The target is a bacterial copper-binding protein of the cupredoxin family.

Target sequence: MAHEMTSEVKIDNFSFSPATLQIKAGTKVTWTNADDIPHTVVSDDKIFKSKALDTDEKFSFTFDKPGTYPYFCSLHPKMTAKVVVQ

Starting nanobody, numbered sequentially along the chain: QVQLQESGGGLVQPGGSLRLSCAASGSISGVAAMGWYRQAPGKQREPVAISFSVGYLHYAEPVKGRFTISRDNAQNKVYLQMNSLKPEDTAVYYCWLVDDDTKERSWGQGTQVTVSS

A model of the two together, with the target as the first chain:
Amino acid sequence: MAHEMTSEVKIDNFSFSPATLQIKAGTKVTWTNADDIPHTVVSDDKIFKSKALDTDEKFSFTFDKPGTYPYFCSLHPKMTAKVVVQ
Amino acid sequence: QVQLQESGGGLVQPGGSLRLSCAASGSISGVAAMGWYRQAPGKQREPVAISFSVGYLHYAEPVKGRFTISRDNAQNKVYLQMNSLKPEDTAVYYCWLVDDDTKERSWGQGTQVTVSS
């Protein structure tokens, strides 16, 4: 049985898309910066933190535990999103 | 709607310096990011130096160590000090900002910088 154990978030125009990502535990999430300036992916709860991602750079994290994981861009703190892990 | 007006461009020899200025028609303290882009003939407009509201500064790799962005929030101005200029720095330089709430980008008219012997 094949299940998608990966999911993607696009960073573009000062936004994370989707802003709420629903996944199952064990899913690897990959953020890709499609914007022409750098952004970061930083957990509110200090569980994950990317370096500054330039255009086309990626950051990945595997979510093993159910819960809600809010995060933001530390370069633009009003740029927020969350991952909901079931 | 913020209006942006650049000045300070011109012709300079390789190794020379120029200081670009950008006057904003309104407050720049509330923007998400602002700075400078450039467009060389036949190329896409690209970021050069960006000042983020949180104080982080970003420079494109070719200009690191040579260019310095700064801002004067009281006068609503942003500057680009360009040192050790090279022919490949020849481009139209645009002042740019992005509104923190609407995410809308505003652009100046551009100022020509030409580095030639």
């Amino acid at each position: 049985m094949a299940h998608e154990m990966t999911s993607e978030v696009k960073i573009d125009n000062f936004s994370f898309s989707p802003a709420t990502l629903q996944i199952k535990a064990g899913t690897k999430v990959t953020w890709t910066n499609a914007d022409d300036i750098p952004h970061t992916v930083v957990s509110d709860d200090k569980i994950f933190k990317s370096k500054a991602l330039d255009t086309d750079e990626k950051f990945s994290f595997t979510f093993d535990k159910p819960g809600t994981y809010p995060y933001f861009c530390s370069l633009h703190p009003k740029m927020t999103a969350k991952v909901v892990v079931q | 709607q913020v209006q942006l007006q650049e000045s300070g461009g011109g012709l300079v020899q390789p190794g020379g310096s120029l200081r670009l200025s950008c006057a904003a028609s309104g407050s720049i303290s509330g923007v998400a990011a602002m700075g400078w882009y450039r467009q060389a003939p036949g190329k896409q407009r690209e970021p050069v130096a960006i000042s983020f509201s949180v104080g982080y500064l970003h420079y494109a790799e070719p200009v690191k160590g040579r260019f310095t962005i700064s801002r004067d929030n009281a006068q609503n101005k942003v500057y680009l000090q360009m040192n050790s200029l090279k022919p490949e720095d020849t481009a139209v330089y645009y002042c740019w900002l992005v509104d923190d709430d609407t995410k809308e980008r505003s652009w100046g008219q551009g100022t020509q910088v030409t580095v030639s012997s």

All structures and outcomes here come from computational predictions of the binding interface, not from measurements.

## Round 1

The nanobody gets histidine in place of Phe52, phenylalanine in place of Tyr56 and phenylalanine in place of Asp101. In CDR2, Phe52 rests against the target's Ile37, Pro38, Leu75 and His76, and Tyr56 against Leu75. In CDR3, Asp101 forms a salt bridge with target Lys78.

The combination is expected to reduce affinity. His52 hydrogen-bonds to His76 but loses Pro38, Phe56 keeps Leu75, and Phe101 finds no lasting contact. Thinner packing and the broken salt bridge may both contribute.

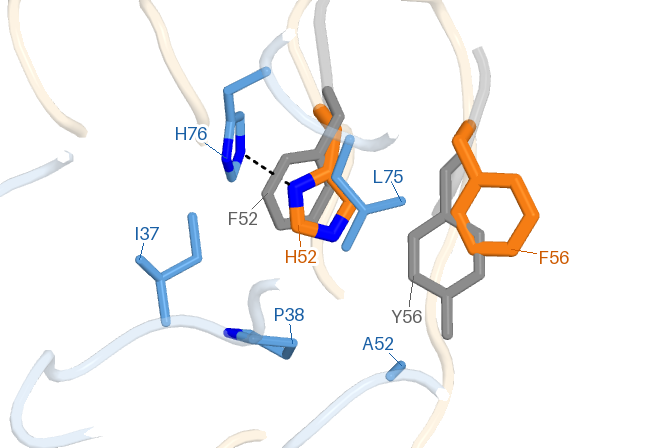
Histidine in place of Phe52 and phenylalanine in place of Tyr56 near Ile37, Pro38, Leu75 and His76, with old side chains gray, new ones orange and target residues blue. Throughout, dashed lines are the polar contacts of just the one model drawn; the description keeps to bonds found in a majority of the models.

## Round 2

The starting design remains the parent and takes threonine in place of Val54, tyrosine in place of His58 and glutamate in place of Asp100. These positions touch the target at Leu75 and Pro77, at Pro38, and at Lys78, respectively.

The variant underperforms in silico. Tyr58 adds a hydrogen bond to target Asp54, but Thr54 loses Leu75 and the binder's Phe52 loses Pro38. Glu100 drops the Lys78 salt bridge despite keeping its charge. One new bond apparently cannot cover these costs.

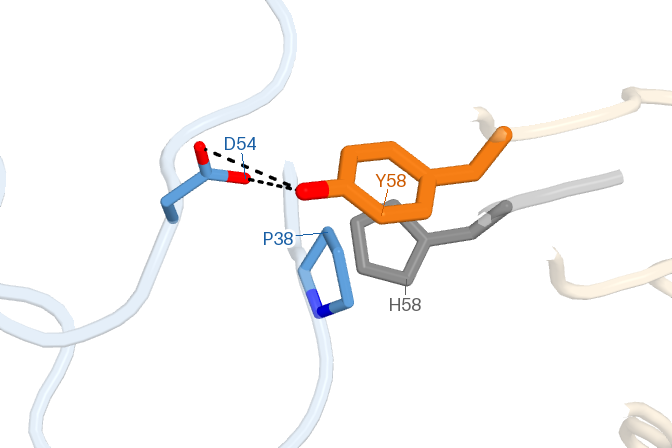
Tyrosine in place of His58, with target Pro38 and Asp54.

## Round 3

Next come aspartate in place of Ser53, leucine in place of Trp96 and valine in place of Lys103. Ser53 has no consistent contact, while in CDR3 Trp96 meets target Ile37 and Lys103 lies against target Phe14.

This is a predicted gain, and all three edits pass into the new parent. Asp53 stays out of contact, and Leu96 only grazes Ile37. Val103 keeps Phe14, which the binder's Arg105 now reaches as its Ala32 lets go. Valine may suit that greasy ring better than a charged lysine, though no edit is tested alone.

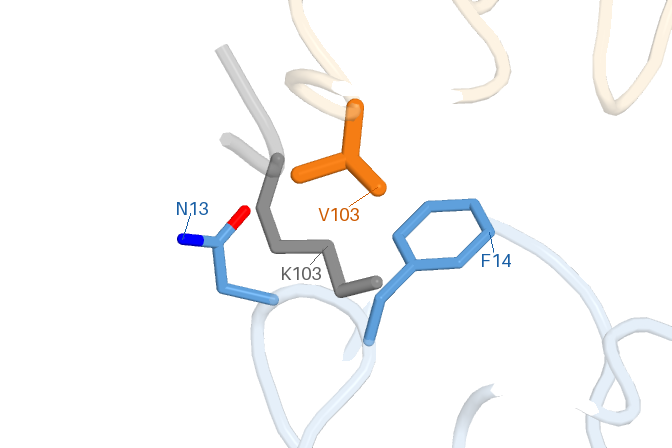
Valine in place of Lys103, beside target Asn13 and Phe14.

## Round 4

This round puts lysine in place of His58, phenylalanine in place of Leu96 and tyrosine in place of Val103. In the parent, His58 touches target Pro38 and hydrogen-bonds to target Asp54, Leu96 skims Ile37, and Val103 contacts Phe14.

A large predicted loss follows. Yet Lys58 keeps Pro38, reaches target Ala52 and forms a salt bridge with Asp54, while Phe96 meets Ile37 and Tyr103 meets Phe14. The contacts do not explain the result.

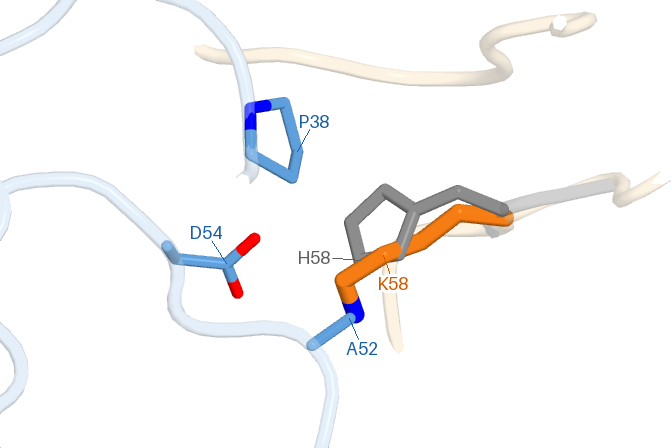
Lysine in place of His58, with target Pro38, Ala52 and Asp54.

## Round 5

The edits are leucine in place of Tyr56, which leans on target Leu75, and asparagine in place of Val103, which leans on target Phe14.

Together they are expected to reduce affinity sharply. Both new residues keep those partners, but the surroundings shift: the binder's Ala32 gains Phe14, its Val98 gains Ile37, and its Phe52 loses Ile37. Polar asparagine may be a poor neighbor for Phe14, or the shifted packing may be less snug.

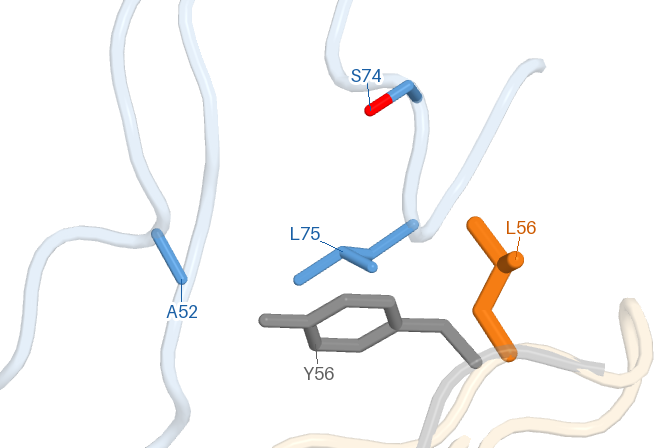
Leucine in place of Tyr56, near target Ala52, Ser74 and Leu75.

## Round 6

Here the binder has arginine in place of Phe52, arginine in place of Asp100 and proline in place of Val103. Phe52 covers the target's Ile37, Pro38, Leu75 and His76 patch, Asp100 pairs with Lys78, and Val103 touches Phe14.

The variant underperforms badly in silico, and its position on the target is too uncertain to assign contacts. Each edit has a plausible cost: charge on a largely nonpolar patch, a positive residue facing Lys78, and a constrained CDR3 backbone.

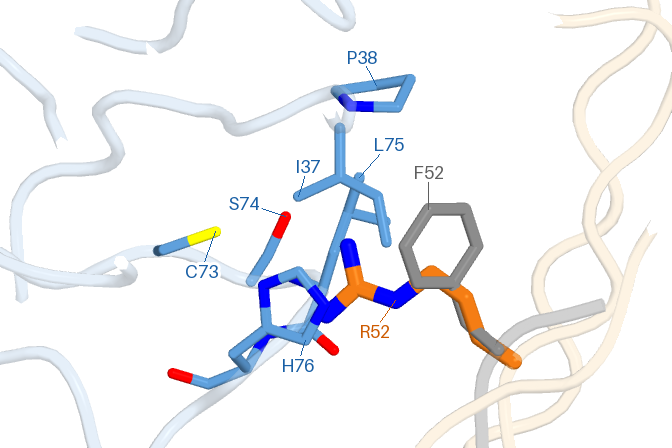
Arginine in place of Phe52, overlaid on the parent's pose near target Ile37, Pro38, Leu75 and His76.

## Round 7

The same sites now receive leucine in place of Phe52, tryptophan in place of Asp100 and isoleucine in place of Val103. The outgoing residues hold the target's Ile37 and Leu75 patch, Lys78 and Phe14, respectively.

The predicted loss is large. Trp100 lies against His76 and Lys78, and Ile103 touches Asn13 and Phe14, but Leu52 keeps only Leu75 and His76. The binder's His58 also loses its bond to target Asp54, and Arg105 leaves Phe14. Leucine may be too small to span the patch.

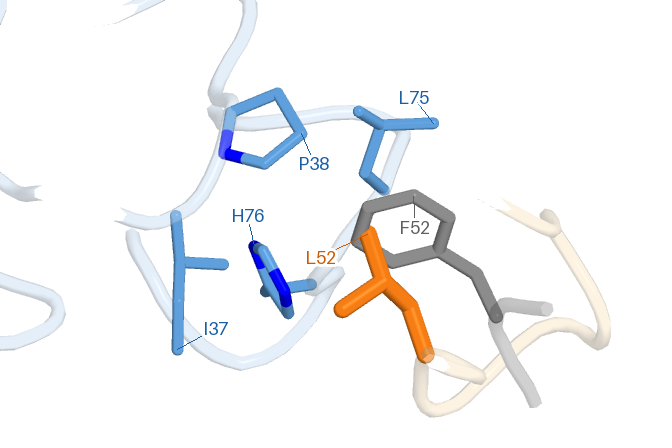
Leucine in place of Phe52, with target Ile37, Pro38, Leu75 and His76.

## Round 8

CDR3 takes threonine in place of Val103 and asparagine in place of Arg105. Both old residues touch target Phe14, and Arg105 also hydrogen-bonds to Asn13 and forms salt bridges with Asp35 and Asp36.

Affinity is expected to fall steeply, and no reliable binding geometry emerges. Short, neutral asparagine probably cannot replace arginine at the acidic pair, and threonine makes the surface facing Phe14 more polar.

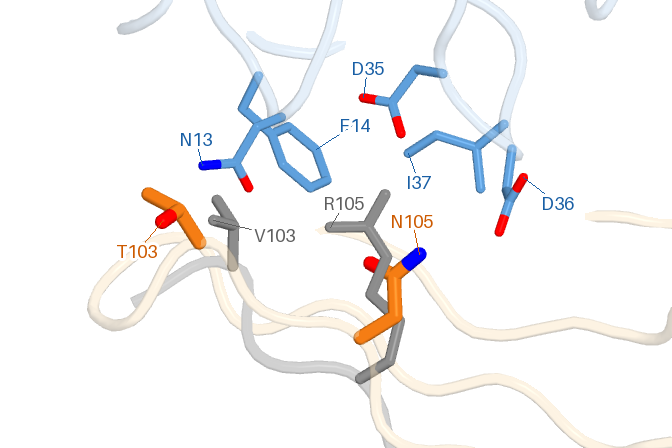
Asparagine in place of Arg105 and threonine in place of Val103, near target Asn13, Phe14, Asp35 and Asp36.

## Round 9

Two earlier edits are paired: arginine in place of Phe52 and leucine in place of Tyr56. Both original rings touch target Leu75, with Phe52 extending to Ile37, Pro38 and His76.

The pair brings a heavy predicted loss, with no trustworthy model of the complex. Removing both rings and adding a charge probably spoils the fit around Leu75.

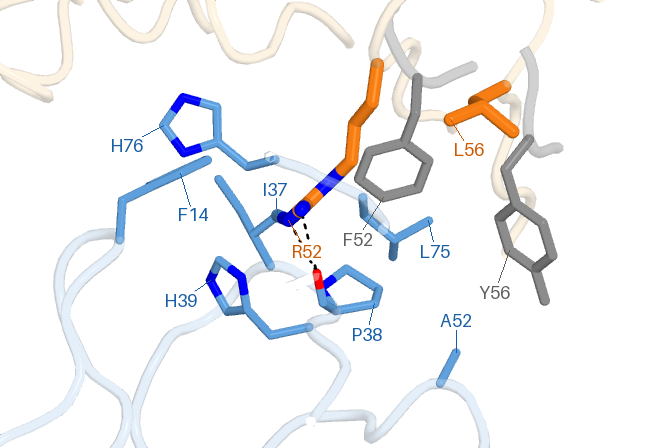
Arginine in place of Phe52 and leucine in place of Tyr56, near target Ile37, Pro38, Leu75 and His76.

## Round 10

This variant has tyrosine in place of Ala32, a CDR1 residue that only brushes target His76, and valine in place of Phe52, which spans the target's Ile37 and Leu75 patch.

In silico it greatly underperforms the parent, and its placement is unresolved. Valine may leave a gap over the patch, while tyrosine may crowd a spot where alanine fits.

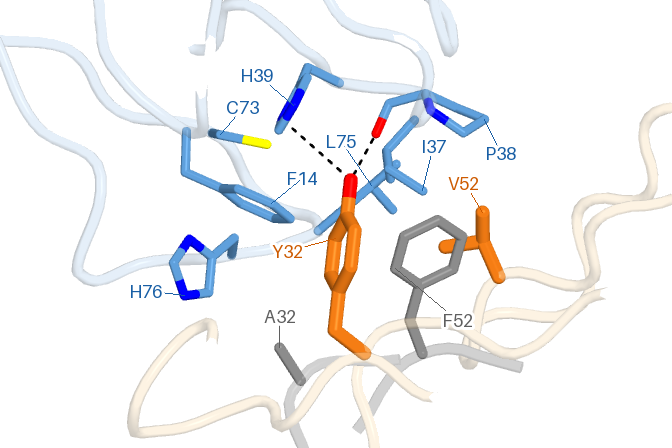
Tyrosine in place of Ala32 and valine in place of Phe52, near target Phe14, Ile37, Leu75 and His76.

## Round 11

Isoleucine goes in place of Ala32, Phe52 and Leu96. Ala32 and Leu96 make only glancing contact with target His76 and Ile37, respectively, whereas Phe52 rests on both, along with Pro38 and Leu75.

The result is another large predicted loss without a dependable pose. Isoleucine is hydrophobic but lacks a broad, flat face, so shape may matter at position 52 as much as greasiness.

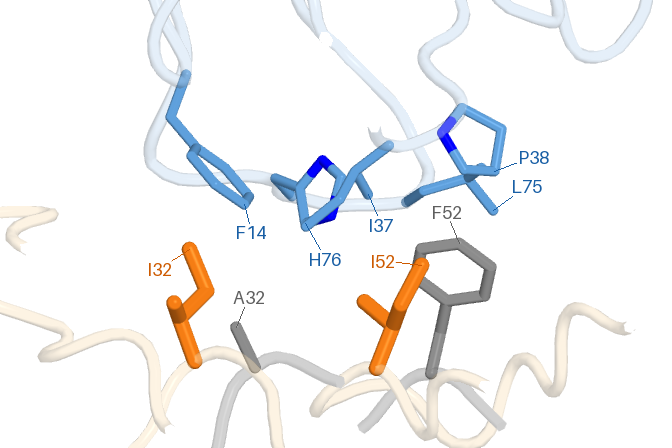
Isoleucine in place of Phe52 and Ala32, near target Phe14, Ile37, Pro38, Leu75 and His76.

## Round 12

CDR3 receives tyrosine in place of Asp100, a salt-bridge partner of target Lys78, and tyrosine in place of Val103, which touches target Phe14.

The pair is expected to enhance affinity, and this variant becomes the parent. Tyr103 packs against Phe14, His76 and Lys78 and hydrogen-bonds to the backbone of the latter two. The binder's Tyr100 and Asp101 bond to Lys78 through their own backbones, and its framework Tyr37 now packs against target Asp36.

Tyrosine's ring and hydroxyl seem to let position 103 join two target loops. It touched only Phe14 in round 4, so the benefit probably depends on the accompanying residues.

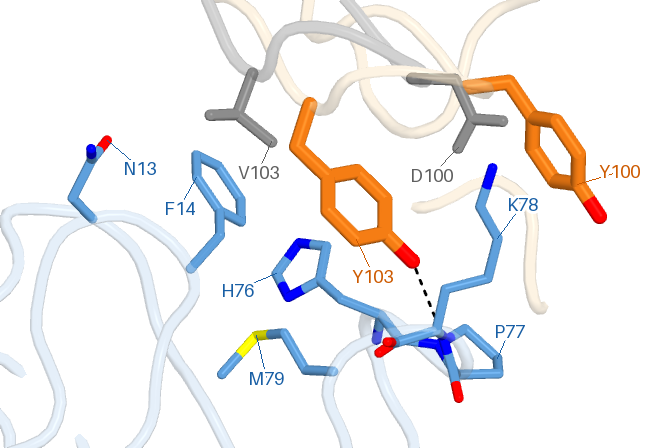
Tyrosine in place of Val103 and Asp100, with target Phe14, His76, Pro77 and Lys78.

## Round 13

The edits are histidine in place of Phe52, tryptophan in place of Tyr56 and arginine in place of Tyr103. Phe52 covers its usual patch, Tyr56 touches target Ala52 and Leu75, and Tyr103 links target Phe14, His76 and Lys78.

The design underperforms by a wide margin in silico and cannot be placed with confidence. Arginine may be repelled by Lys78, and the altered CDR2 rings may fit less well around Leu75.

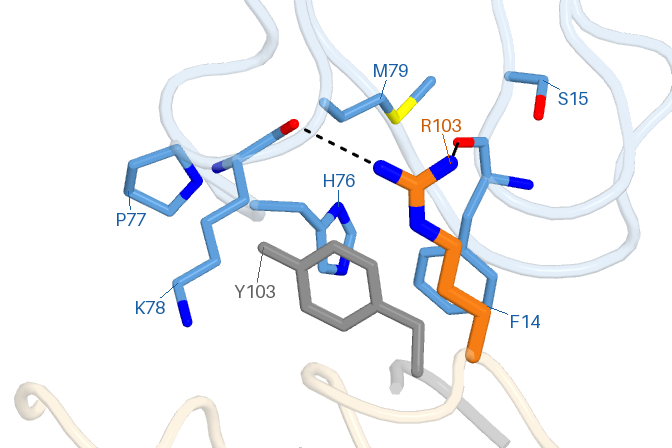
Arginine in place of Tyr103, near target Phe14, His76 and Lys78.

## Round 14

This round tries glycine in place of Tyr100 and glutamate in place of Asp101. Both old residues hydrogen-bond to target Lys78 through their backbones, and Asp101 adds a salt bridge.

Predicted affinity is essentially unchanged, so the parent stays. Gly100 preserves its backbone bond, while Glu101 keeps only the salt bridge. The ring at position 100 thus seems dispensable, which indirectly points to Tyr103 as the more useful tyrosine from round 12.

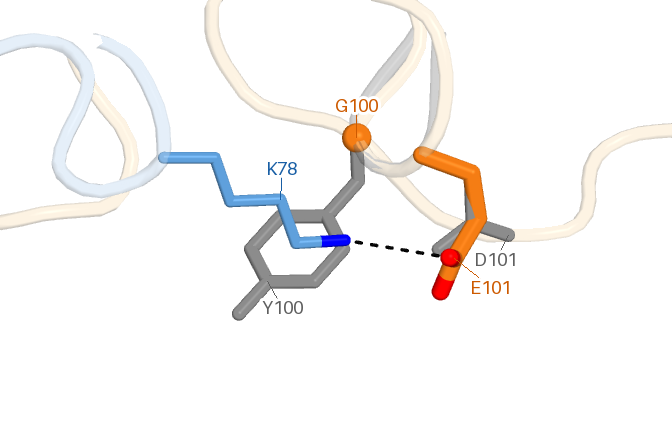
Glutamate in place of Asp101 and glycine in place of Tyr100, with target Lys78.

## Round 15

The binder gets leucine in place of Val54, leucine in place of His58 and tryptophan in place of Arg105. On the target, Val54 touches Leu75 and Pro77, His58 contacts Pro38 and Asp54, and Arg105 engages Asn13, Phe14, Asp35 and Asp36.

These edits are expected to reduce affinity greatly, and the binding mode is uncertain. A likely reason is that the target's aspartates lose their polar and charged partners, which hydrophobic bulk cannot replace.

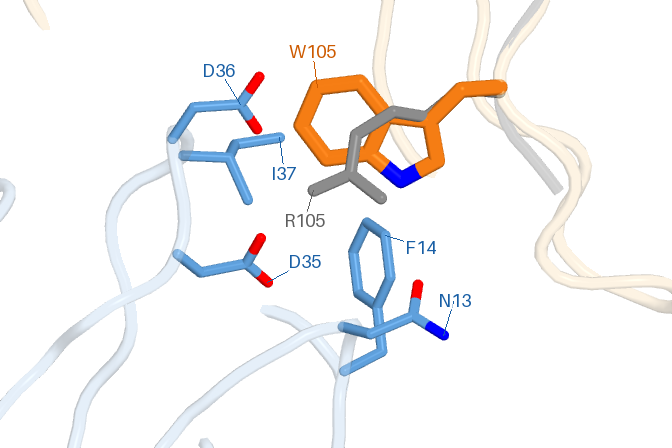
Tryptophan in place of Arg105, overlaid on the parent's pose near target Asn13, Phe14, Asp35 and Asp36.

## Round 16

Next are methionine in place of Tyr56, which rests on target Ala52 and Leu75, and aspartate in place of Tyr103, which reaches target Phe14, His76 and Lys78.

A severe predicted loss results, with no credible pose to inspect. Aspartate might attract Lys78, but it is probably too short and polar to reproduce tyrosine's packing. Flexible methionine may add to the cost.

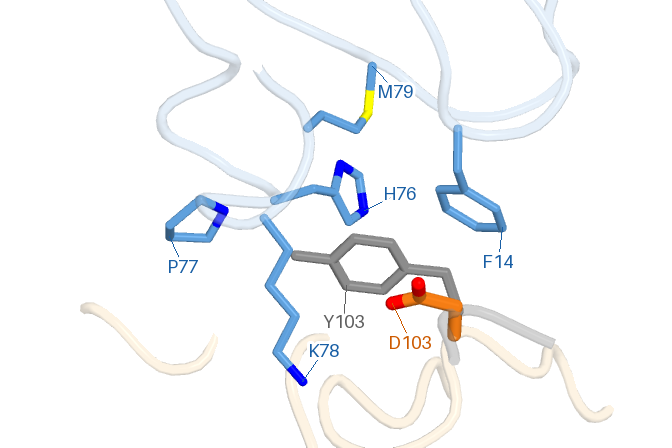
Aspartate in place of Tyr103, near target Phe14, His76 and Lys78.

## Round 17

CDR3 takes methionine in place of Val98, which touches target Phe14, and tyrosine in place of Asp101, which holds target Lys78 by a salt bridge and a backbone hydrogen bond.

The variant underperforms in silico. Met98 keeps Phe14, but Tyr101 hardly reaches Lys78. The binder's Arg105 also loses Asn13 and Phe14, and its Tyr37 stops packing against Asp36. With rounds 1 and 14, this suggests that position 101 favors an acidic residue.

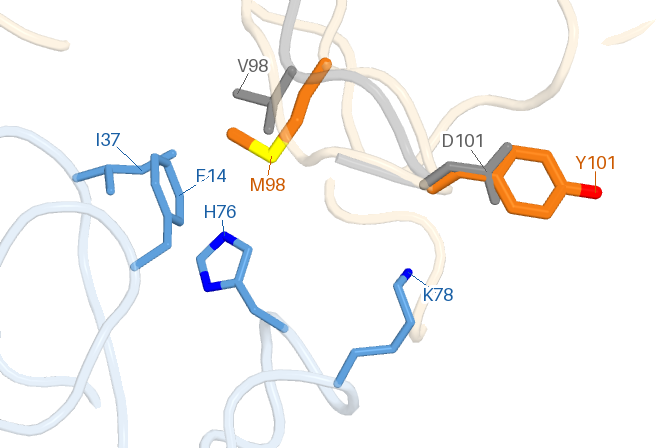
Methionine in place of Val98 and tyrosine in place of Asp101, with target Phe14, Ile37, His76 and Lys78.

## Round 18

The edits are valine in place of Phe52, leucine in place of Tyr100 and histidine in place of Arg105. These positions meet the target's Ile37 and Leu75 patch, Lys78, and the region around Asp35 and Asp36, respectively.

The predicted loss is large, and the pose is unreliable. Valine offers less surface than phenylalanine, and histidine is shorter than arginine and mostly neutral, so two anchors probably weaken together.

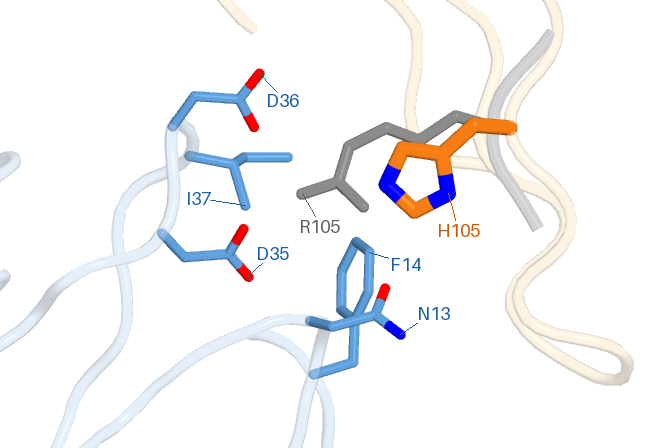
Histidine in place of Arg105, overlaid on the parent's pose near target Asn13, Phe14, Asp35 and Asp36.

## What the predictions favor

The best design comes from round 12 and carries Asp53, Leu96, Tyr100 and Tyr103. It far outperforms the starting nanobody in silico, and its interface is modelled with confidence.

Final sequence: QVQLQESGGGLVQPGGSLRLSCAASGSISGVAAMGWYRQAPGKQREPVAISFDVGYLHYAEPVKGRFTISRDNAQNKVYLQMNSLKPEDTAVYYCLLVDYDTYERSWGQGTQVTVSS

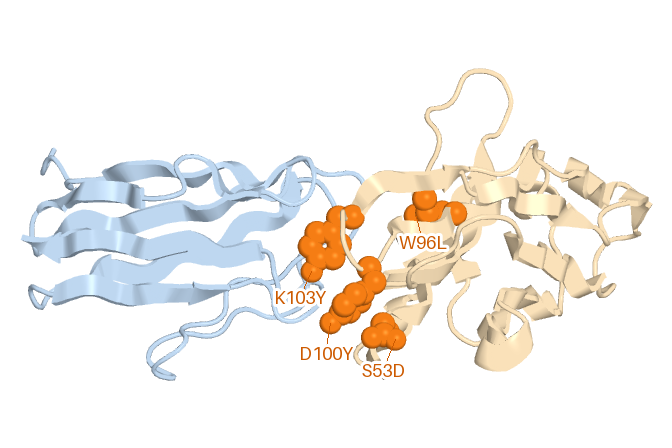
The final complex, with the target pale blue, the binder pale orange and side chains that differ from the start as orange spheres.

In CDR2, the predictions favor phenylalanine at position 52 over the target's Ile37, Pro38, Leu75 and His76. Val54 and Tyr56 extend the packing around Leu75, and His58 offers a hydrogen bond to target Asp54.

In CDR3, they favor a hydrophobic residue at 98 against target Phe14, and tyrosine at 103 to link Phe14 with His76 and Lys78. An acidic residue at 101 suits Lys78, and arginine at 105 suits Asp35 and Asp36. Position 100 appears to contribute mainly its backbone.

The changes to avoid are smaller or polar residues at 52, short polar or charged residues at 103, and loss of the charge at 101 or 105. Because the edits always came in groups, these preferences are inferences from recurring patterns.